# Side-chain recognition between a minibinder and a DUF924 protein

The surface covered by this binder belongs to a DUF924 domain-containing protein from Alphaproteobacteria. Its helices and loops present aromatic rings and methionines, interspersed with histidines and charged side chains. The binder was a 64-residue miniprotein with three helices.

Target sequence: MDEQISAVLDFWFDGVVEGEMRPEWWEQSDEFDAQIRGQFGETHKRAAAGELDDWTETAEGALALVIVLDQFSRNLNRGSAAAFANDPKALSIAEMAIGKGWDQQFPEPNKVFFYLPHEHSEDIEVQRRCFDLFAKTKMGTEYAEAHMKLIERFGRFPHRNKVLGRANTPEEEAYLAQPREGFEAG

Starting binder sequence: MTLKEFLKEMQRKFSRKMLEEGVTSREAVEEVERQLSKTDEDAESIFLAVQQFKLFLFLFNQYY

This is the structural model for those sequences.
Amino acid sequence: MDEQISAVLDFWFDGVVEGEMRPEWWEQSDEFDAQIRGQFGETHKRAAAGELDDWTETAEGALALVIVLDQFSRNLNRGSAAAFANDPKALSIAEMAIGKGWDQQFPEPNKVFFYLPHEHSEDIEVQRRCFDLFAKTKMGTEYAEAHMKLIERFGRFPHRNKVLGRANTPEEEAYLAQPREGFEAG
Amino acid sequence: MTLKEFLKEMQRKFSRKMLEEGVTSREAVEEVERQLSKTDEDAESIFLAVQQFKLFLFLFNQYY
């Protein structure tokens, strides 16, 4: 296995035990983001430029590349449209890997990182596949359904409009003004 | 209130607080842990409930 692939996976899954979430995944941290920038900034740049596409030749390489494109883009680009720029490529790799059954080679929560690119998509058919993927996990479908319902209702994620320079529709403006965003958060 | 109902209420409450008031994910977990420590639930049930709440935060952070 390529040393860079192992470095990404060892970093992202450091200390992970089955059935538990790593704190850095559910908590934003400037320190964690800085670690990613220092250790993987060049890796991310190369991945985004297409220079690491041969990582998709193995299940481990595909998972690592999806994490770099989908997750590190967010860690490196908070509050910027750049956080989402690599989502289409991460989705394409994830769909290829899932089609080969490669996601099934990994335990939870590791396999879920193949499914997050679907959850991030503004395409309703991708969101329906996301729902089906999460239905097979211990996480269940509650949050996949919440994402899918936003795409059904608005055709996009309204919370991204400001960062992407998209004007809110009146319906989106009303939605964003209320506490019912995305989850049962009304 | 069942643990399931409690978790739904906390998810709803902290979605608002994190979006509107700047409450951090860490603060949300600490408050959920504090409230659960006051119940008569056993330690395994509390651990699992806290893990479910962390899963909610994980997916919440992906959403926003």
């Amino acid at each position: 296995m390529d040393e860079q692939i192992s470095a990404v996976l060892d970093f992202w899954f450091d200390g992970v035990v089955e059935g538990e979430m790593r704190p850095e995944w559910w908590e934003q941290s400037d320190e964690f983001d800085a670690q990613i920038r220092g250790q993987f900034g060049e890796t991310h740049k190369r991945a985004a430029a297409g220079e690491l596409d041969d990582w998709t030749e193995t299940a481990e390489g595909a998972l690592a590349l999806v994490i770099v494109l989908d997750q590190f883009s967010r860690n490196l680009n908070r509050g910027s449209a750049a956080a989402f720029a690599n989502d289409p490529k991460a989705l394409s790799i994830a769909e290829m890997a899932i089609g080969k059954g490669w996601d099934q080679q990994f335990p939870e929560p590791n396999k879920v990182f193949f499914y997050l690119p679907h959850e991030h998509s503004e395409d309703i058919e991708v969101q329906r596949r996301c729902f089906d993927l999460f239905a097979k996990t211990k996480m269940g479908t509650e949050y996949a359904e919440a994402h899918m319902k936003l795409i059904e209702r608005f055709g996009r994620f309204p919370h991204r409009n400001k960062v992407l320079g998209r004007a809110n529709t009146p319906e989106e403006e009303a939605y964003l003004a209320q506490p019912r965003e995305g989850f049962e958060a009304g | 209130m069942t643990l399931k109902e409690f978790l739904k209420e906390m998810q709803r409450k902290f979605s608002r607080k994190m979006l509107e008031e700047g409450v951090t994910s860490r603060e949300a977990v600490e408050e959920v842990e504090r409230q659960l420590s006051k119940t008569d639930e056993d330690a395994e049930s509390i651990f699992l409930a806290v893990q479910q709440f962390k899963l909610f935060l994980f997916l919440f952070n992906q959403y926003y």

All structures and effects on binding were computed, and none was measured. Each design was made from the incumbent, the best design up to that point, and compared with it. Mutations always refer to the binder.

## K54M

Binder K54, in the third helix, lay against target W26. With K54M, association with the target seemed to deteriorate in the prediction. No reliable bound arrangement emerged, and the mutation was dropped. Methionine offers a long, flexible chain without a charge, so greasy contact alone was perhaps insufficient.

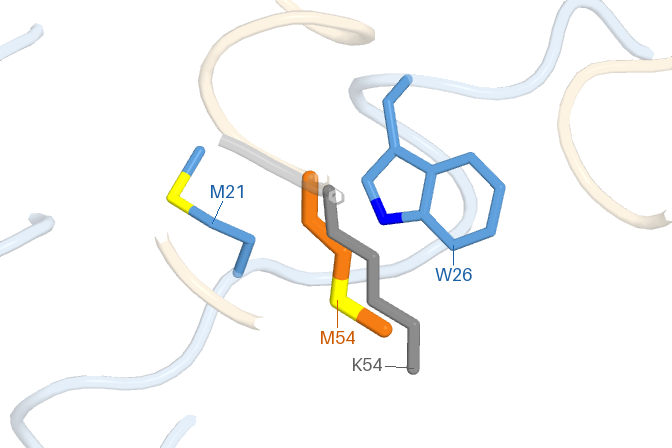
K54M beside target M21 and W26, with the old side chain gray, the new one orange and target residues blue. Dashes in these pictures mark polar contacts in a single prediction; the text counts only contacts that most of the models share.

## F58W

Binder F58, one turn further along, sat among target M21, W25, F113 and L116. For F58W, the model expected binding to hold. Tryptophan kept those partners and also reached target W26, P109, V112 and M139. The pocket apparently had room for a larger ring without rewarding it, and phenylalanine stayed.

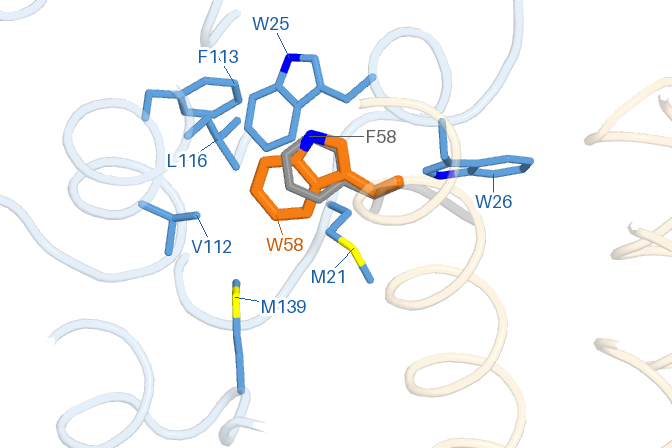
F58W among target M21, W25, W26, V112, F113, L116 and M139.

## K54S

This mutation shortened the binder lysine resting on target W26. With K54S, the binder was predicted to bind far less avidly. Its position on the target became uncertain, and lysine was retained. Serine lacks both the charge and the reach to cover a tryptophan ring, and either loss could have mattered.

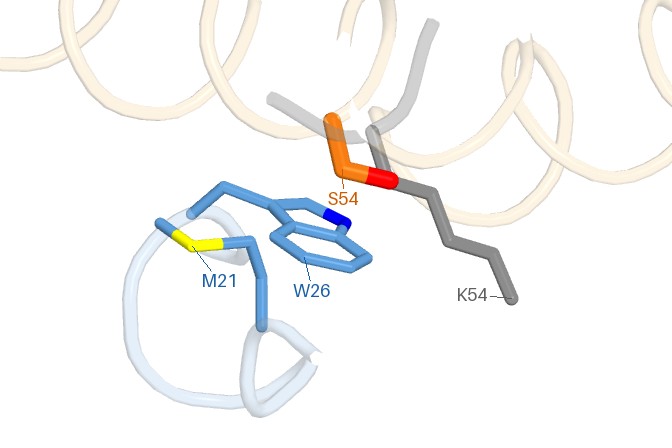
K54S near target M21 and W26.

## L55F

Binder L55, in the third helix, touched only target M139. With L55F, predicted association improved greatly. The ring contacted target M21, V112, F134, M139 and Y143, probably filling a hydrophobic hollow that leucine had left partly empty. On the first helix, binder S15 also gained a hydrogen bond to the backbone of target G182. This design became the incumbent.

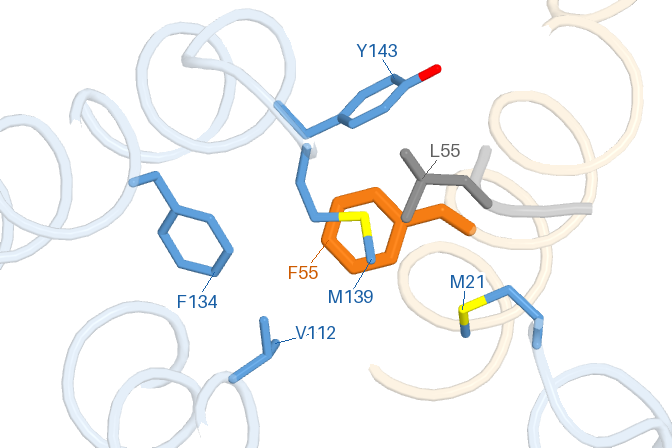
L55F among target M21, V112, F134, M139 and Y143.

## S25V+K54A

Binder S25, in the second helix, touched target W26 and E27 and hydrogen-bonded to the W26 backbone. Binder K54 now lay against target M21 as well as W26. For S25V+K54A, the model expected binding to fall sharply. It found no convincing complex, and the pair was discarded. Valine has no hydroxyl and alanine little reach, but their separate costs could not be distinguished.

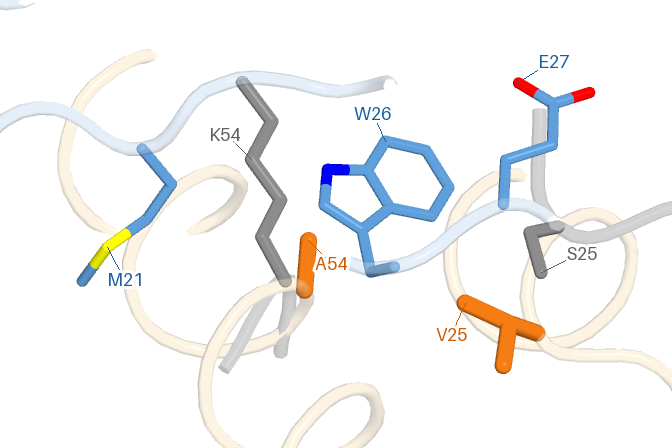
S25V+K54A near target M21, W26 and E27.

## F47E+Q51D

Binder F47 and Q51, a turn apart in the third helix, both touched target E20, and Q51 hydrogen-bonded to the backbone of target M21. With F47E+Q51D, the modelled binder bound much less avidly. Neither new residue held a lasting contact. Two carboxylates beside a target glutamate plausibly caused repulsion, although neither mutation could be blamed alone. Both were set aside.

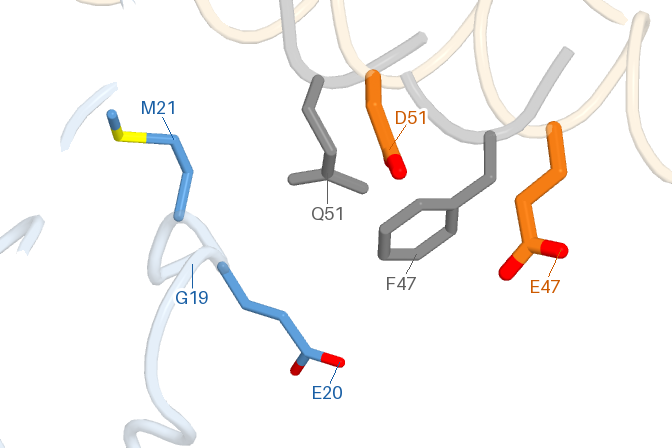
F47E+Q51D beside target G19, E20 and M21.

## K54R

This mutation exchanged one positive side chain for another against target M21 and W26. With K54R, association seemed to deteriorate severely in the calculation. No dependable binding mode remained, so lysine stayed. Taken with methionine and serine, the result suggested a need for lysine's particular combination of slender shape and charge.

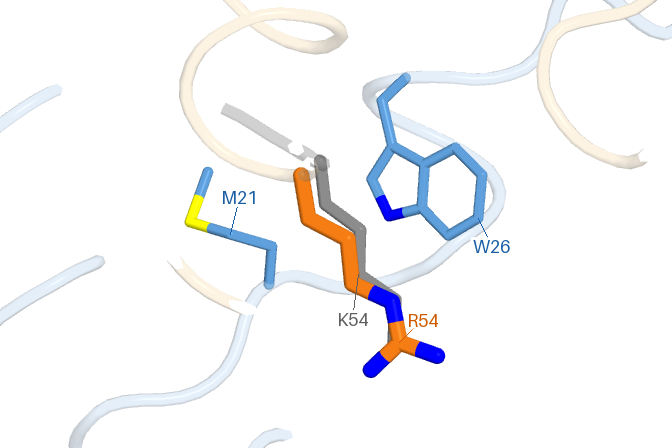
K54R near target M21 and W26.

## L57F

Binder L57, in the third helix, also rested on target W26. For L57F, the model expected a steep fall in binding. The binder could no longer be placed with confidence, and leucine was kept. A rigid ring may have crowded the tryptophan, though there were no trustworthy contacts to confirm this.

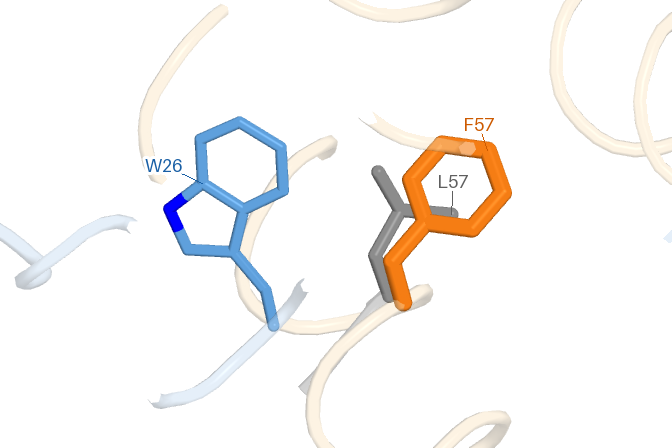
L57F beside target W26.

## Q52N

Binder Q52, in the third helix, only grazed target M139, E142 and Y143. With Q52N, the binder was predicted to bind more avidly. Asparagine settled against target Y143, hydrogen-bonding to it through both side chain and backbone, while binder F55 gained contact with target G140. The shorter, less flexible side chain probably presented its amide at a better distance. This design became the incumbent.

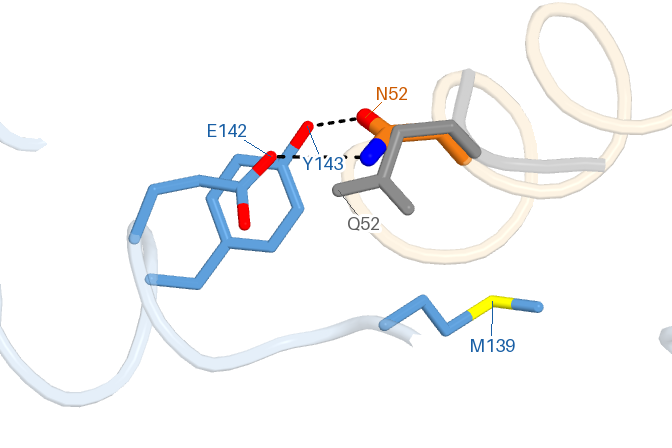
Q52N beside target M139, E142 and Y143.

## R26L+F56V

Binder R26, in the second helix, formed a salt bridge with target E27. Binder F56, in the third, lay against target Y143, G182 and F183. With R26L+F56V, predicted association deteriorated greatly. No well-defined complex remained, and neither mutation was kept. Losing the ion pair, the aromatic packing or both could have been responsible.

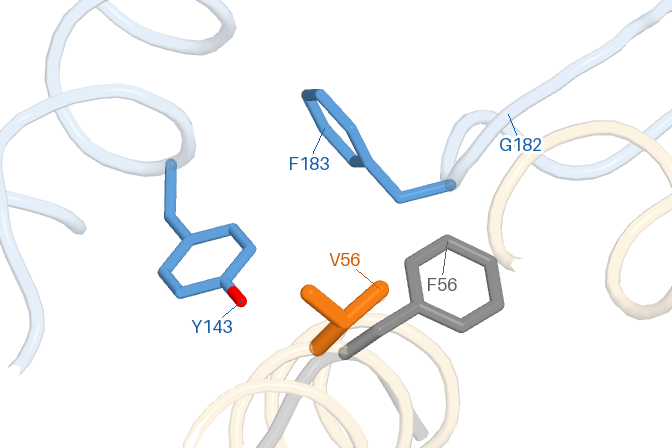
F56V near target Y143, G182 and F183.

## D42P+Y63E

Binder D42, in a loop, had no persistent target contact. Binder Y63, at the end of the third helix, touched target H147, F157 and F183 and hydrogen-bonded to H147. For D42P+Y63E, the model expected binding to rise, and the pair entered the incumbent.

Glutamate kept contact with target F183, hydrogen-bonded to target H159 and formed a salt bridge with target R160. Binder K8 and R12 also gained salt bridges to target E181 and E184, respectively. Proline made no stable contact but may have stiffened its loop. Charge pairing was a plausible explanation, although neither mutation was tested alone.

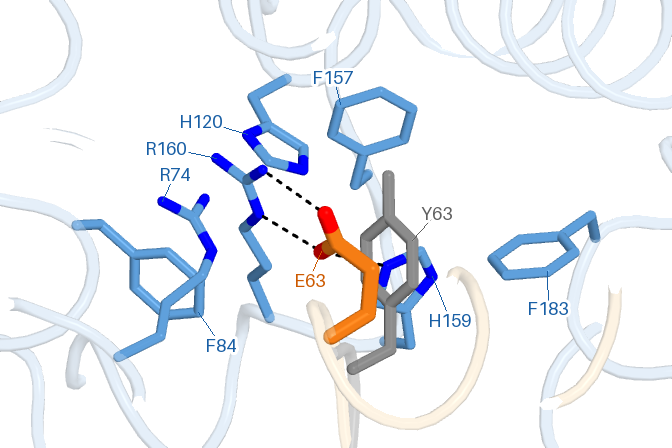
Y63E among target R74, F84, H120, F157, H159, R160 and F183.

## Q11M

Binder Q11, in the first helix, hydrogen-bonded to target Y143. With Q11M, the modelled binder bound about as before. Methionine leaned on target E142, and binder N52 gained hydrogen bonds to the target backbone at K138 and G140. The salt bridges to target E181 and E184 disappeared. Gains and losses may have cancelled, and glutamine stayed.

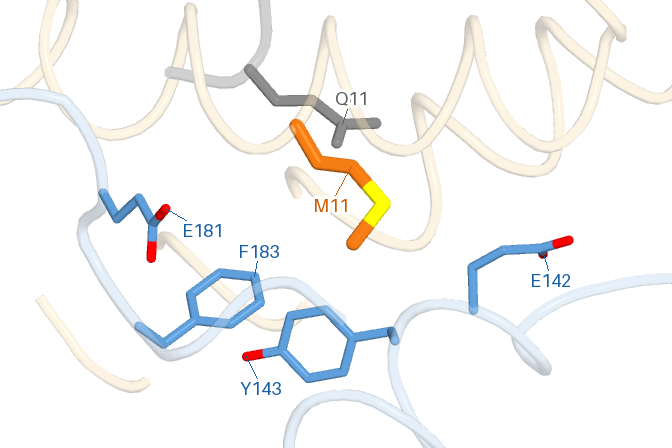
Q11M near target E142, Y143, E181 and F183.

## E63N

Binder E63 engaged target H159, R160 and F183. With E63N, association seemed to deteriorate sharply in the prediction. Asparagine merely brushed target F84, and the salt bridges from binder K8 and R12 were lost too. Short and neutral, it apparently supplied neither glutamate's ion pair nor the earlier tyrosine's aromatic packing. Glutamate was retained.

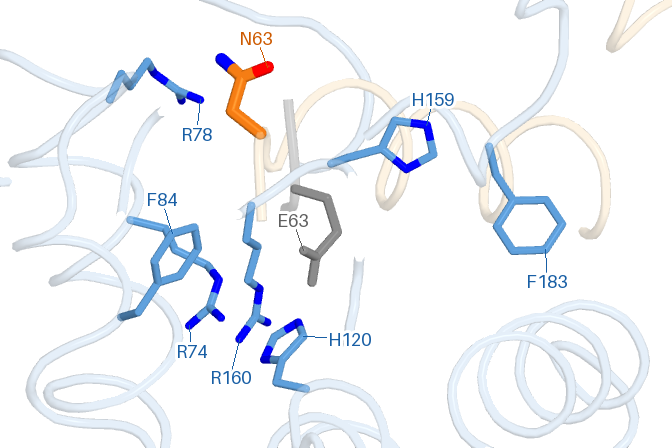
E63N near target R74, R78, F84, H120, H159, R160 and F183.

## F47Y

Binder F47 rested against target E20. For F47Y, the model expected binding to stay about level. Tyrosine preserved that contact and added a hydrogen bond to the same glutamate. At the rim of an interface, such a bond may do little more than replace one to water. The incumbent was unchanged.

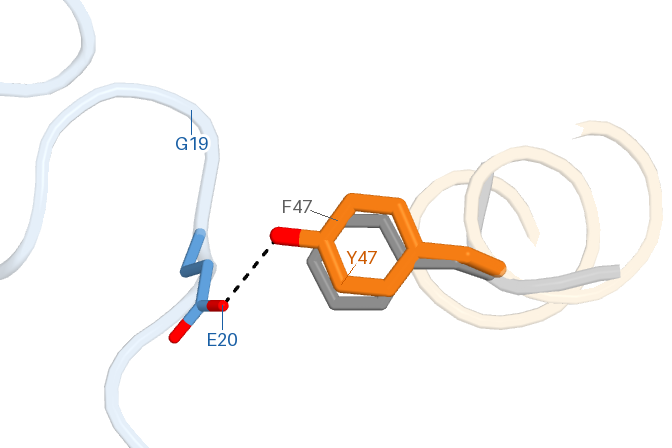
F47Y beside target G19 and E20.

## R16V+Q51E

Binder R16, in the first helix, had no regular target partner in the incumbent. Binder Q51 touched target E20 and M139 and hydrogen-bonded to the target M21 backbone. With R16V+Q51E, the binder was predicted to bind less avidly.

Valine found no steady partner, while glutamate kept the hydrogen bond but lost contact with target M139. An acid beside target E20 was again suspect. However, removing arginine also made the binder more negative opposite an acid-rich surface, so the cause remained unresolved. The pair was dropped.

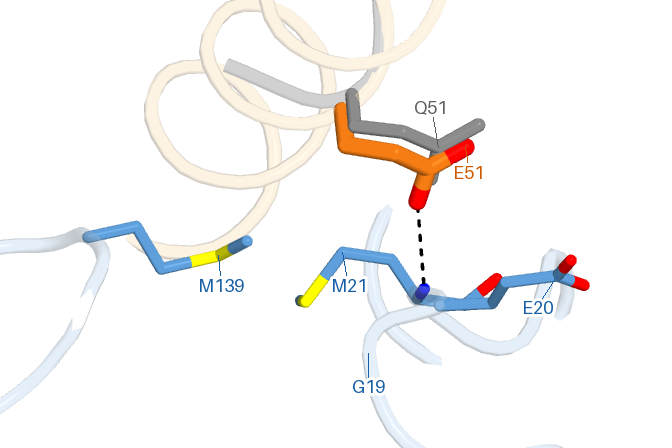
Q51E near target G19, E20, M21 and M139.

## F56K

Binder F56 now touched target Y143, E181 and F183. With F56K, computed association deteriorated. Lysine still reached both aromatic residues and formed a salt bridge with target E142, but binder Q11 lost its hydrogen bond to target Y143 and the first helix's salt bridges rearranged. The new ion pair probably could not replace a broad ring between two target aromatics. Phenylalanine stayed.

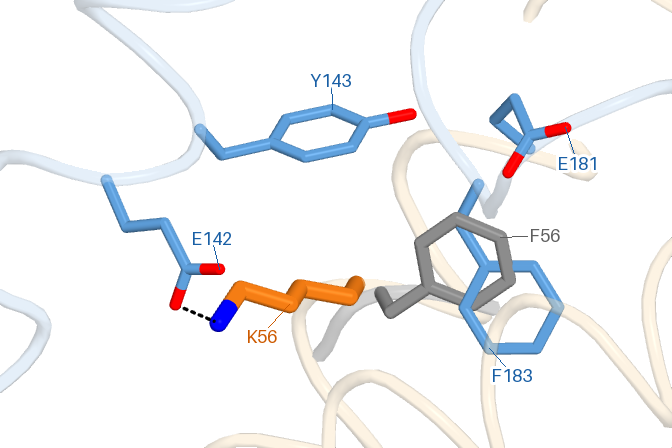
F56K among target E142, Y143, E181 and F183.

## F47H

This mutation put a smaller, more polar ring in place of the binder phenylalanine beside target E20. For F47H, the model expected binding to hold. Histidine maintained the contact, suggesting that this position tolerated rings of varied polarity. It offered no clear advantage and was not adopted.

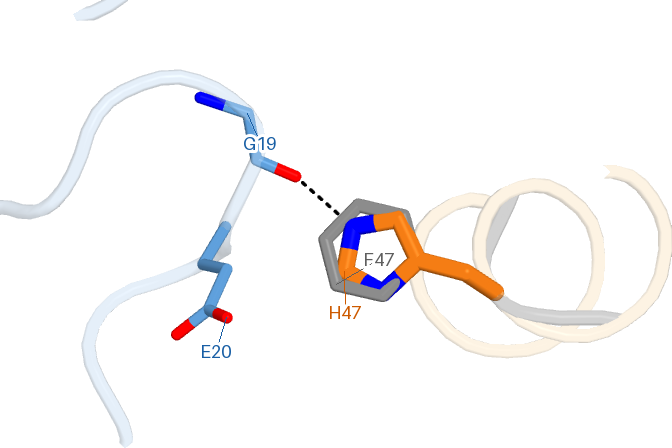
F47H beside target G19 and E20.

## L48F

Binder L48, in the third helix, made only glancing contact with target M139. With L48F, the binder was predicted to bind much as before. Phenylalanine scarcely reached the methionine either, so the added bulk presumably had no pocket to fill. Leucine remained.

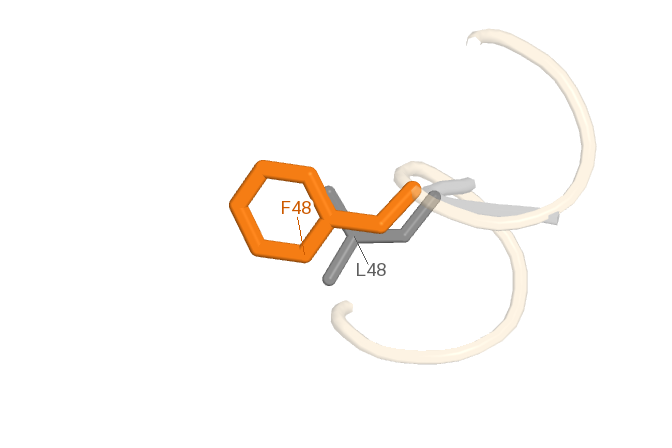
L48F, with no target residue close enough to be drawn.

## What the predictions favored

The best design carried D42P+Q52N+L55F+Y63E. It was predicted to bind far better than the starting binder, with a confidently modelled interface.

Final binder sequence: MTLKEFLKEMQRKFSRKMLEEGVTSREAVEEVERQLSKTDEPAESIFLAVQNFKFFLFLFNQEY

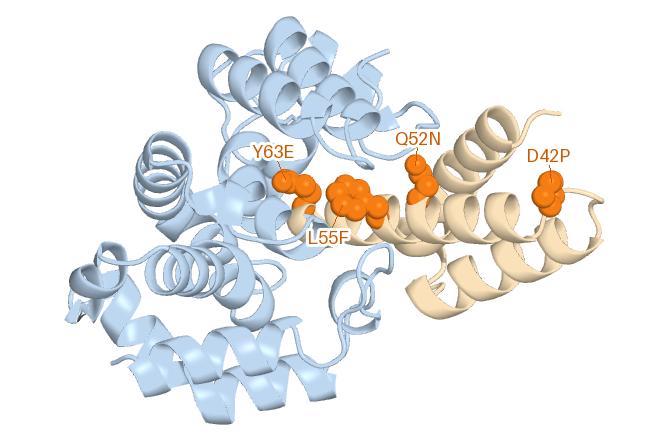
The whole final complex, with the target pale blue, the binder pale orange and side chains that differ from the start as orange spheres.

The predictions favored a hydrophobic core on the binder's third helix. Phenylalanine at binder position 55 filled the hollow around target M21, V112, M139 and Y143. Binder position 56 preferred phenylalanine to lysine against target Y143 and F183, while position 58 accepted phenylalanine or tryptophan near target W25, F113 and L116. Target W26 was best served by binder K54 and L57, with binder S25 hydrogen-bonding to its backbone.

Around that core, the predictions favored well-placed polar groups on the binder: asparagine at 52 for target Y143, glutamine at 51 for the target M21 backbone, and glutamate at 63, introduced alongside the loop proline, for target H159 and R160. Binder K8, R12 and R26 supplied positive partners for target glutamates, although their individual worth was not established.

The changes to avoid in the binder were replacing K54, enlarging L57 to a ring, putting a short neutral amide at 63 and, probably, placing acids beside target E20. Swapping rings at binder position 47 or adding bulk at 48 brought no predicted gain.